The binder covers a mostly helical patch on an HPr family phosphocarrier protein from a Lachnospiraceae bacterium, where exposed nonpolar side chains lie among polar groups and loops. The binder itself is a helical minibinder of 92 residues.

Target: MLKKTVTIGMANGLDANEIAVLVQKSCKYSASVHLQIGTKKVNAKSIMGMLNICEAKGTEITLICDGSDEEKALNDIAAYIESGK

Starting binder: MSKERKALKKEIKKYEDFDSSEFARYAKKLGIEKEFIKMLKQLAYYGKRIKSGNNSKKFMKDFMKAMRKFHRAMLEVKAKVKKLEKKEKLNQ

Here is the predicted structure of the unmutated complex.
Amino acid sequence: MLKKTVTIGMANGLDANEIAVLVQKSCKYSASVHLQIGTKKVNAKSIMGMLNICEAKGTEITLICDGSDEEKALNDIAAYIESGK
Amino acid sequence: MSKERKALKKEIKKYEDFDSSEFARYAKKLGIEKEFIKMLKQLAYYGKRIKSGNNSKKFMKDFMKAMRKFHRAMLEVKAKVKKLEKKEKLNQ
């Protein structure tokens, strides 16, 4: 299991397009992927669950990846969240 | 709570923990990953608008329709992939 605190760098924060891209990216990996903000912990592979997250640029969130490809998942997803690309 | 909002809440709860990995895997096998992301964007669009305070009865109905469409599409691609896998197994 790997955890990383990431700062949202996307201009629109976690808005509709960003949420959809995150779900698709997360689904590429066999590792479980969760985002934690305060007391909320959400399965990043669930589009319905990810709708509960509405965070702006500059917000810190915890990315949690656990599985065989956890390092690849963490690096790819963290880079997307932090870079705004 | 209005009738439409109550129905929407029930529909969201039905799919709340639905993991999209199975659909994503099947979409990859069938080469329809573009349709998969399109459906995710549609759901995200409606869901974010509802959370930002859109109370339109039509918009809530459209969101529920989009959720049902996503679920139905997953079931259809699952059935198609399972049929292909069964055929491949018989040829081994």
């Amino acid at each position: 299991m790997l955890k990383k605190t990431v700062t949202i760098g996307m201009a629109n924060g976690l808005d509709a397009n960003e949420i959809a891209v995150l779900v698709q990216k997360s689904c590429k990996y066999s590792a479980s992927v969760h985002l934690q903000i305060g007391t909320k912990k959400v399965n990043a592979k669930s589009i319905m669950g990810m709708l509960n997250i509405c965070e702006a640029k500059g917000t810190e969130i915890t990315l949690i990846c656990d599985g065989s490809d956890e390092e690849k998942a963490l690096n790819d997803i963290a880079a997307y969240i932090e870079s705004g690309k | 709570m209005s009738k439409e909002r109550k129905a929407l809440k029930k529909e969201i709860k039905k799919y709340e923990d639905f993991d999209s990995s199975e659909f994503a895997r099947y979409a990859k096998k069938l080469g329809i990953e573009k349709e998969f992301i399109k459906m995710l964007k549609q759901l995200a669009y409606y869901g974010k608008r509802i959370k930002s305070g859109n109370n339109s009865k039509k918009f809530m109905k459209d969101f529920m329709k989009a959720m049902r469409k996503f679920h139905r599409a997953m079931l259809e691609v699952k059935a198609k992939v399972k049929k292909l896998e069964k055929k491949e197994k018989l040829n081994q």

Every structure and effect on binding here is a computer prediction, not a measurement. Each design is built on, and compared with, the best so far, called the working design. All mutations are in the binder.

Q: Choose a label for K to L at position 41 with K to M at position 51: beneficial, detrimental or neutral?

A: Strongly detrimental, as predicted. Both lysines sit in binder helix 3, where K41 touches target A20 and K51 hydrogen-bonds to target N52 and the backbone of target L51. Methionine cannot replace those bonds, but the complex is too uncertain to blame either mutation.

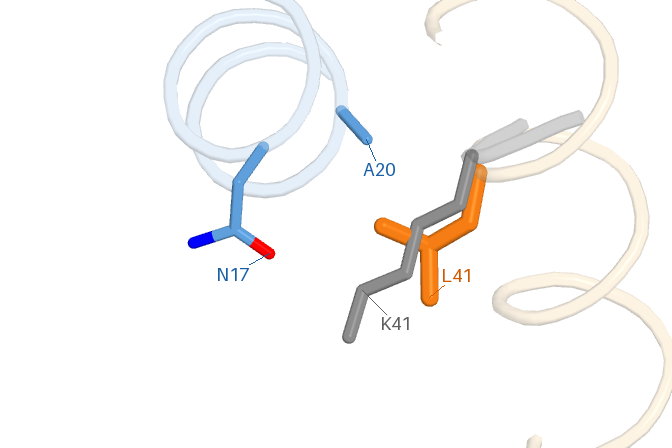
K to L at position 41 near target N17 and A20, with the old side chain gray, the new one orange and target residues blue. These views use one predicted model apiece and draw its polar contacts as dashes; the discussion ignores those that don't recur across predictions.

Q: Is I to T at position 37 with Y to P at position 45 affinity-enhancing, affinity-reducing or neutral?

A: Sharply affinity-reducing in the model, which finds no reliable placement. Binder I37 rests against target A20 and Q24, while Y45 only grazes target A16. Threonine offers less nonpolar surface and proline may break helix 3, so either could be responsible.

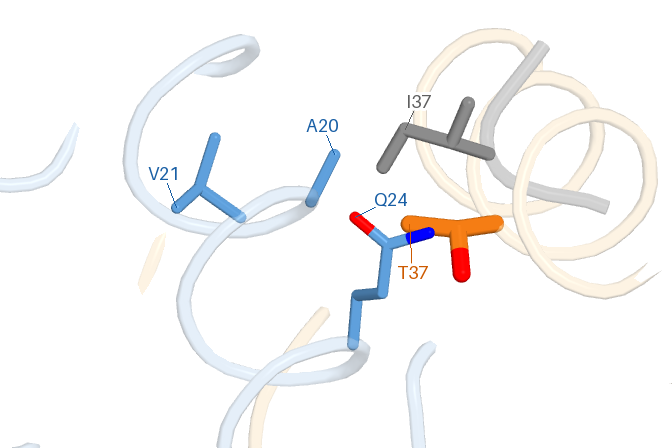
I to T at position 37, laid onto the earlier pose beside target A20, V21 and Q24.

Q: I to L at position 37 plus A to S at position 73: good idea or bad for binding?

A: Good; predicted affinity rises, and this becomes the working design. Leucine keeps the contacts with target A20 and Q24 and adds V21, perhaps because it branches farther from the backbone. Binder E33 also gains a backbone hydrogen bond to target Q24. Position 73, in helix 4, has no lasting contact, though its contribution is not tested separately.

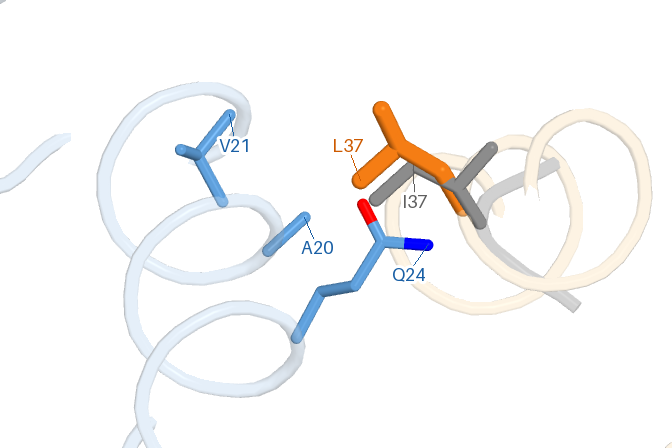
I to L at position 37 with target A20, V21 and Q24.

Q: I'm considering ordering L to A at position 43. Does it bind better or worse than the working design?

A: Much worse, by prediction. Binder L43 in helix 3 lies against target I47, and alanine loses that contact. Binder F36 also leaves target Q24, although binder K48 gains target L51. This lone mutation suggests that covering target I47 takes a larger nonpolar side chain.

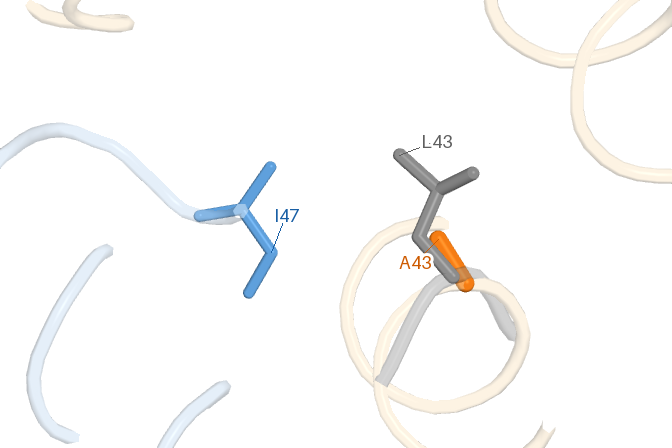
L to A at position 43 beside target I47.

Q: Which label fits S to N at position 20 with M to F at position 67?

A: Detrimental, in the prediction. Binder loop residue 20 loses its backbone hydrogen bond to target K45. In helix 4, position 67 trades target M48 for A16, I19, I47 and L51, and the binder sits differently. The ring's new contacts may come at the cost of a better arrangement.

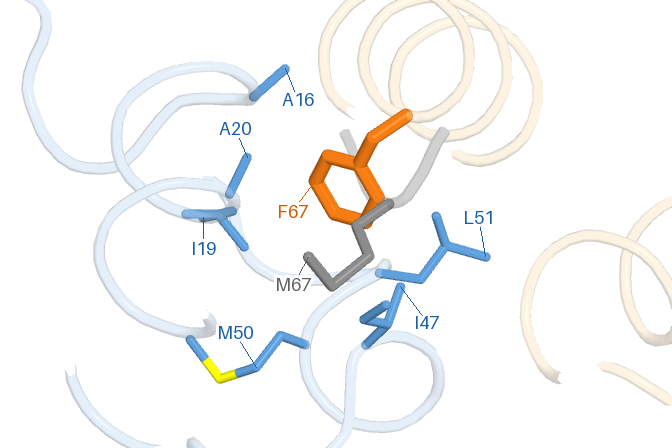
M to F at position 67, with the old binder laid onto the new pose near target A16, I19, I47 and L51.

Q: How would you classify L to Y at position 37, L to M at position 40 and A to I at position 44 together?

A: Strongly affinity-reducing, as computed, with no dependable complex. These helix 3 residues fit against the target helix running from A16 to Q24, and binder L40 also reaches target I47. Extra bulk at 37 and 44 may crowd that fit.

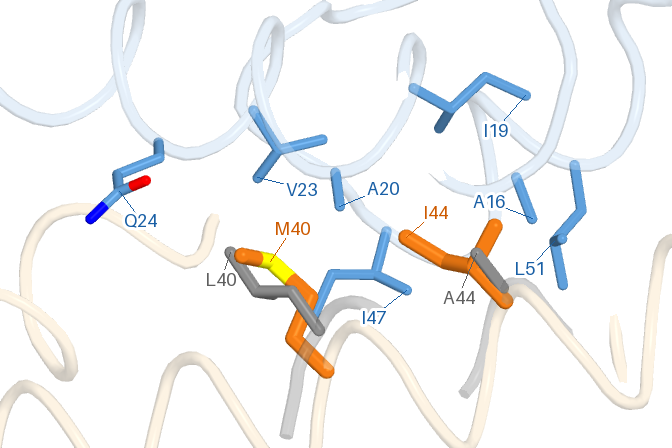
L to M at position 40 and A to I at position 44, facing target A16, A20, V23, Q24 and I47.

Q: What about F to Y at position 36 with G to S at position 47, good idea or bad?

A: Bad; predicted binding drops steeply and the binder's placement becomes uncertain. In helix 3, F36 leans on target Q24 and G47 skims target L51. Each mutation adds a hydroxyl group, possibly where there is no room or bonding partner.

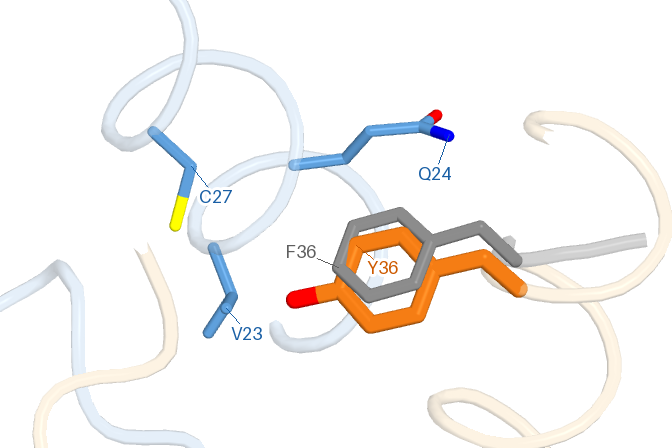
F to Y at position 36 near target V23, Q24 and C27.

Q: If I order I to P at position 12 with K to R at position 48, should I expect better or worse binding?

A: Expect far worse. Binder position 12 loses target M48, and proline may distort helix 1. In helix 3, arginine keeps lysine's hydrogen bonds to the backbone of target L14 and I53 but exchanges target D15 and A16 for C54. The two effects cannot be separated.

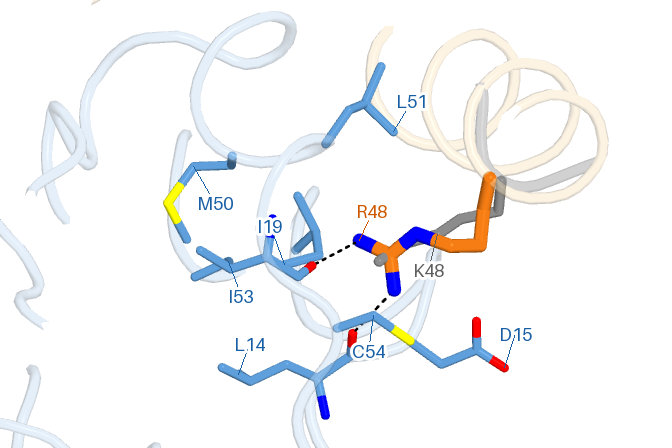
K to R at position 48 among target L14, D15, I53 and C54.

Q: Is F to S at position 36 beneficial, detrimental or neutral?

A: Highly detrimental, the model says. Serine hydrogen-bonds to target Q24 where the ring used to rest, and binder S21 picks up target C27. These gains apparently cannot replace phenylalanine's broad nonpolar surface.

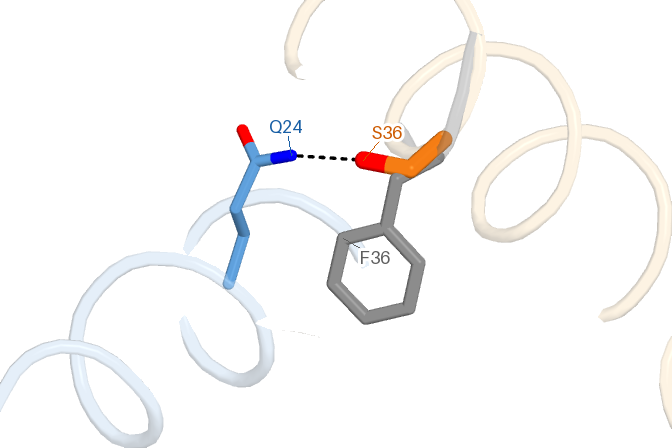
F to S at position 36 beside target Q24.

Q: Does F to M at position 36 with F to E at position 63 enhance affinity, reduce it or leave it alone?

A: It reduces predicted affinity. Methionine fails to hold target Q24. Position 63, in helix 4, still only brushes target M48 and L51, but now puts a charge beside those greasy side chains, which may add to the cost.

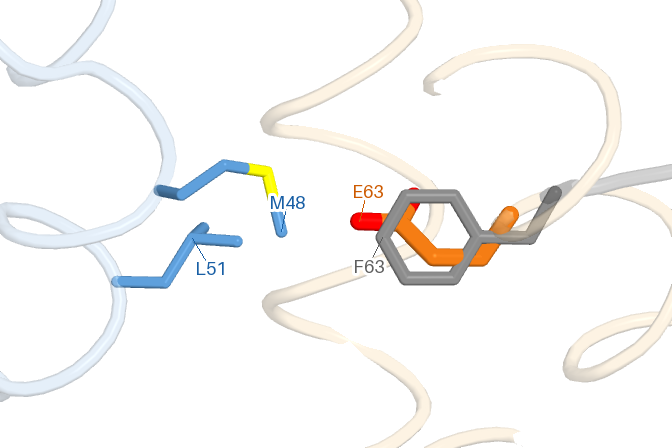
F to E at position 63 near target M48 and L51.

Q: And K to L at position 48, good idea or bad?

A: Good; computed affinity rises, and the mutation joins the working design. Leucine gives up the hydrogen bonds to the backbone of target L14 and I53, keeps target D15 and A16, and adds I19, L51 and C54. Filling this largely nonpolar hollow seems worth more than the bonds of a partly buried lysine.

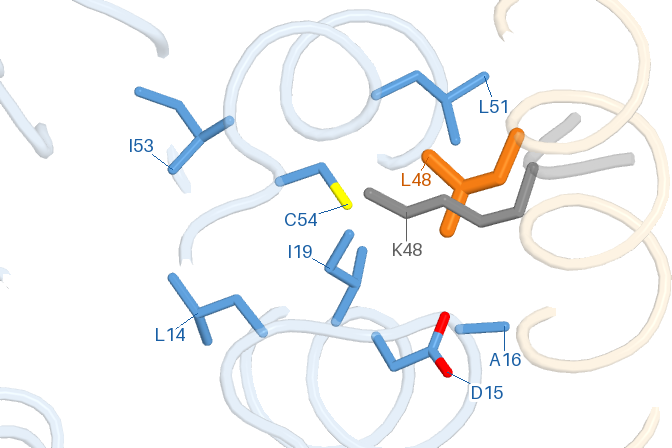
K to L at position 48 among target D15, A16, I19, L51 and C54.

Q: Would an order for I to V at position 50 with K to L at position 61 get me a better or worse binder?

A: A better one, by prediction, and both mutations are kept. Neither position, in helices 3 and 4 respectively, steadily touches the target. Binder F63 settles against target L51, while binder E16 loses its backbone hydrogen bond to target S46. The contacts do not clearly explain the gain.

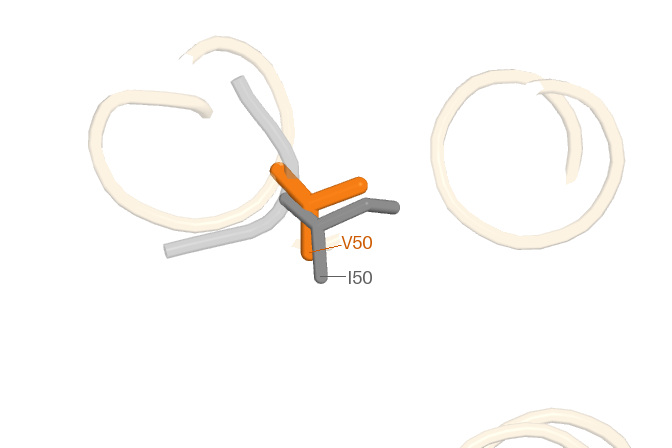
I to V at position 50, with no target residue close enough to draw.

Q: Pick a label for D to A at position 19 with A to G at position 24.

A: Severely detrimental, as modelled. The binder's loop loses the hydrogen bond from D19 to target N43, its helix 2 loses the contact from position 24 to target C27, and the pose changes. Both residues may help position the binder.

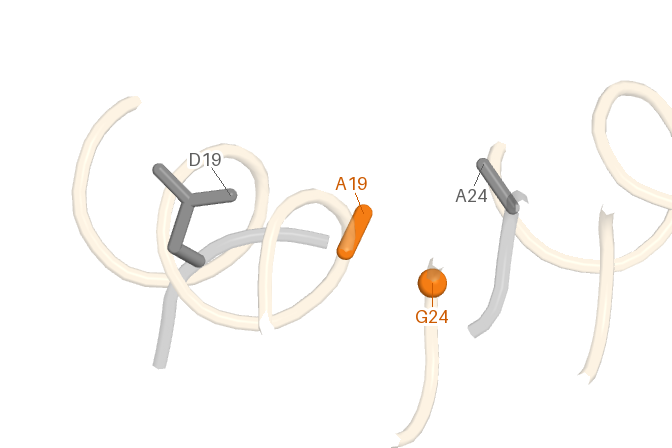
D to A at position 19 and A to G at position 24, with the old binder laid onto the new pose and no target residue close enough to draw.

Q: Classify L to I at position 43, F to T at position 59 and M to Y at position 74 as a set.

A: Affinity-enhancing in the prediction, so all three carry forward. Isoleucine preserves the nonpolar contact with target I47. Positions 59 and 74, in helix 4, make no lasting target contact before or after, leaving the source of the gain unclear.

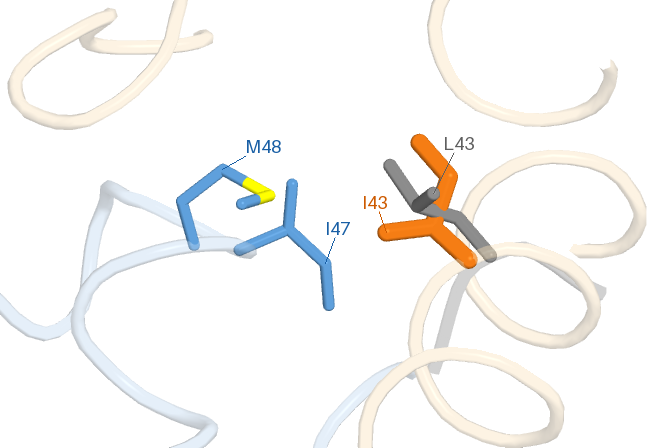
L to I at position 43 beside target I47 and M48.

Q: S to A at position 20, N to D at position 54 and D to E at position 62: good idea or bad?

A: Good; modelled binding improves, and this is the new working design. Alanine keeps the backbone-to-backbone hydrogen bond with target K45, so serine's additional bond there appears dispensable. Binder loop position 54 and helix 4 position 62 have no steady contact, and no single mutation can take the credit.

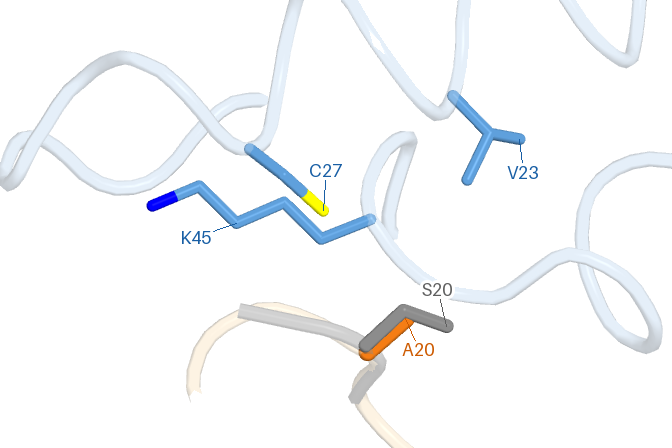
S to A at position 20 near target V23, C27 and K45.

Q: I'm weighing Y to W at position 15 with K to S at position 41. Better or worse?

A: Neither; predicted binding is about the same, and the working design stands. Position 15 in helix 1 only grazes target M48 with either ring. Serine loosens lysine's contacts with target N17 and A20, suggesting that these matter little here.

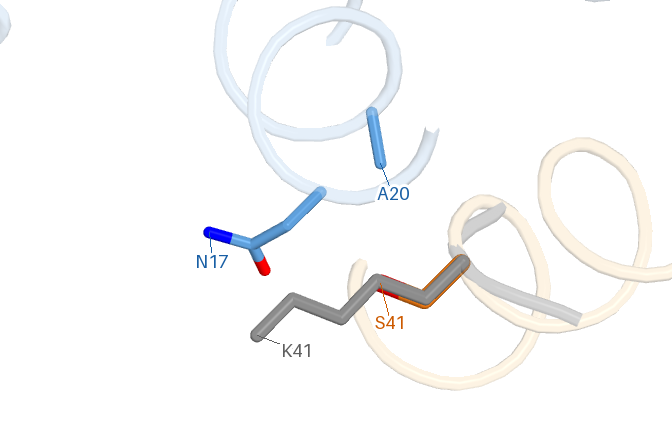
K to S at position 41 near target N17 and A20.

Q: What label goes with I to K at position 43 and A to R at position 44?

A: Strongly detrimental in the model, with no trustworthy pose. Binder I43 and A44 meet target I47 and A16, respectively. Long, charged side chains probably suit this close, nonpolar fit poorly.

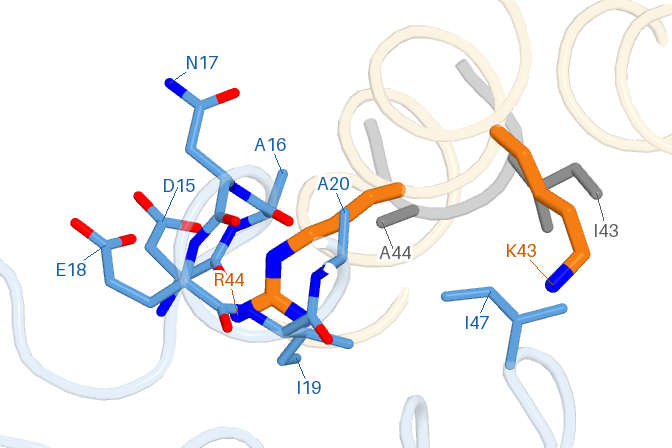
I to K at position 43 and A to R at position 44, laid onto the earlier pose near target A16, I19 and I47.

Q: Is I to P at position 43 with F to M at position 63 affinity-enhancing, affinity-reducing or neutral?

A: Affinity-reducing, as predicted. Proline still touches target I47 but may strain helix 3, and methionine keeps target M48 while losing L51. Binder F70 gains target I47, but binder I12, D19 and K41 lose their packing against target M48, K45 and N17, respectively.

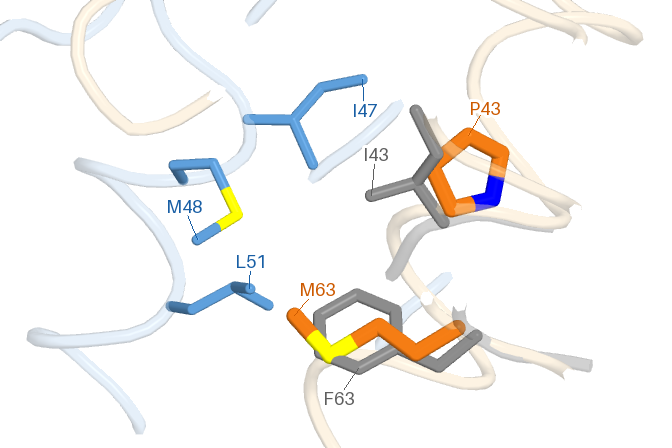
I to P at position 43 and F to M at position 63 beside target I47, M48 and L51.

The best design overall is the one that adds A20, D54 and E62 to the binder's previously retained L37, S73, L48, V50, L61, I43, T59 and Y74. Its interface is confidently modelled, and it is predicted to bind far better than the starting binder.

Final binder: MSKERKALKKEIKKYEDFDASEFARYAKKLGIEKEFLKMLKQIAYYGLRVKSGDNSKKTMLEFMKAMRKFHRSYLEVKAKVKKLEKKEKLNQ

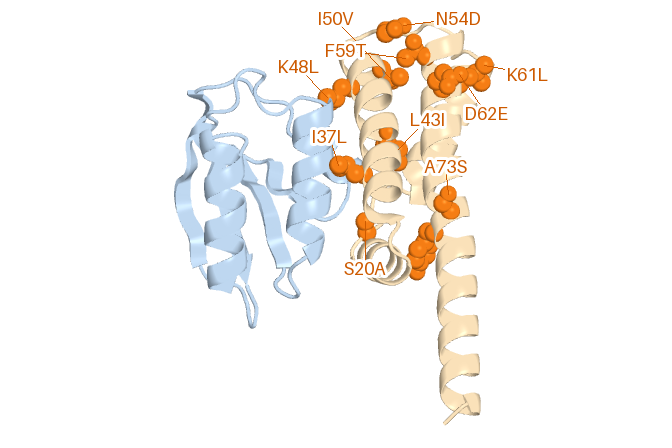
The final complex, with the target pale blue, the binder pale orange and side chains that differ from the start as orange spheres.

For this target, the predictions favor a largely nonpolar face on binder helix 3. Single mutations give the clearest evidence: phenylalanine at 36 against target Q24, a sizeable aliphatic residue at 43 against target I47, and leucine at 48 between target I19, L51 and C54. Combined mutations also support leucine at 37 and 40 along target A20 to Q24, and a small alanine at 44 against target A16.

Around that face, the favored design covers target M48 with binder I12, F63 and M67, and target C27 with binder A24. It keeps hydrogen bonds from binder D19 to target N43, from binder K51 to target N52, and from the binder's loop backbone to target K45 and S46. The predictions argue against shrinking positions 36 or 43 and, less conclusively, against prolines in the contacting helices, extra bulk at 44 and charges facing target I47 or M48.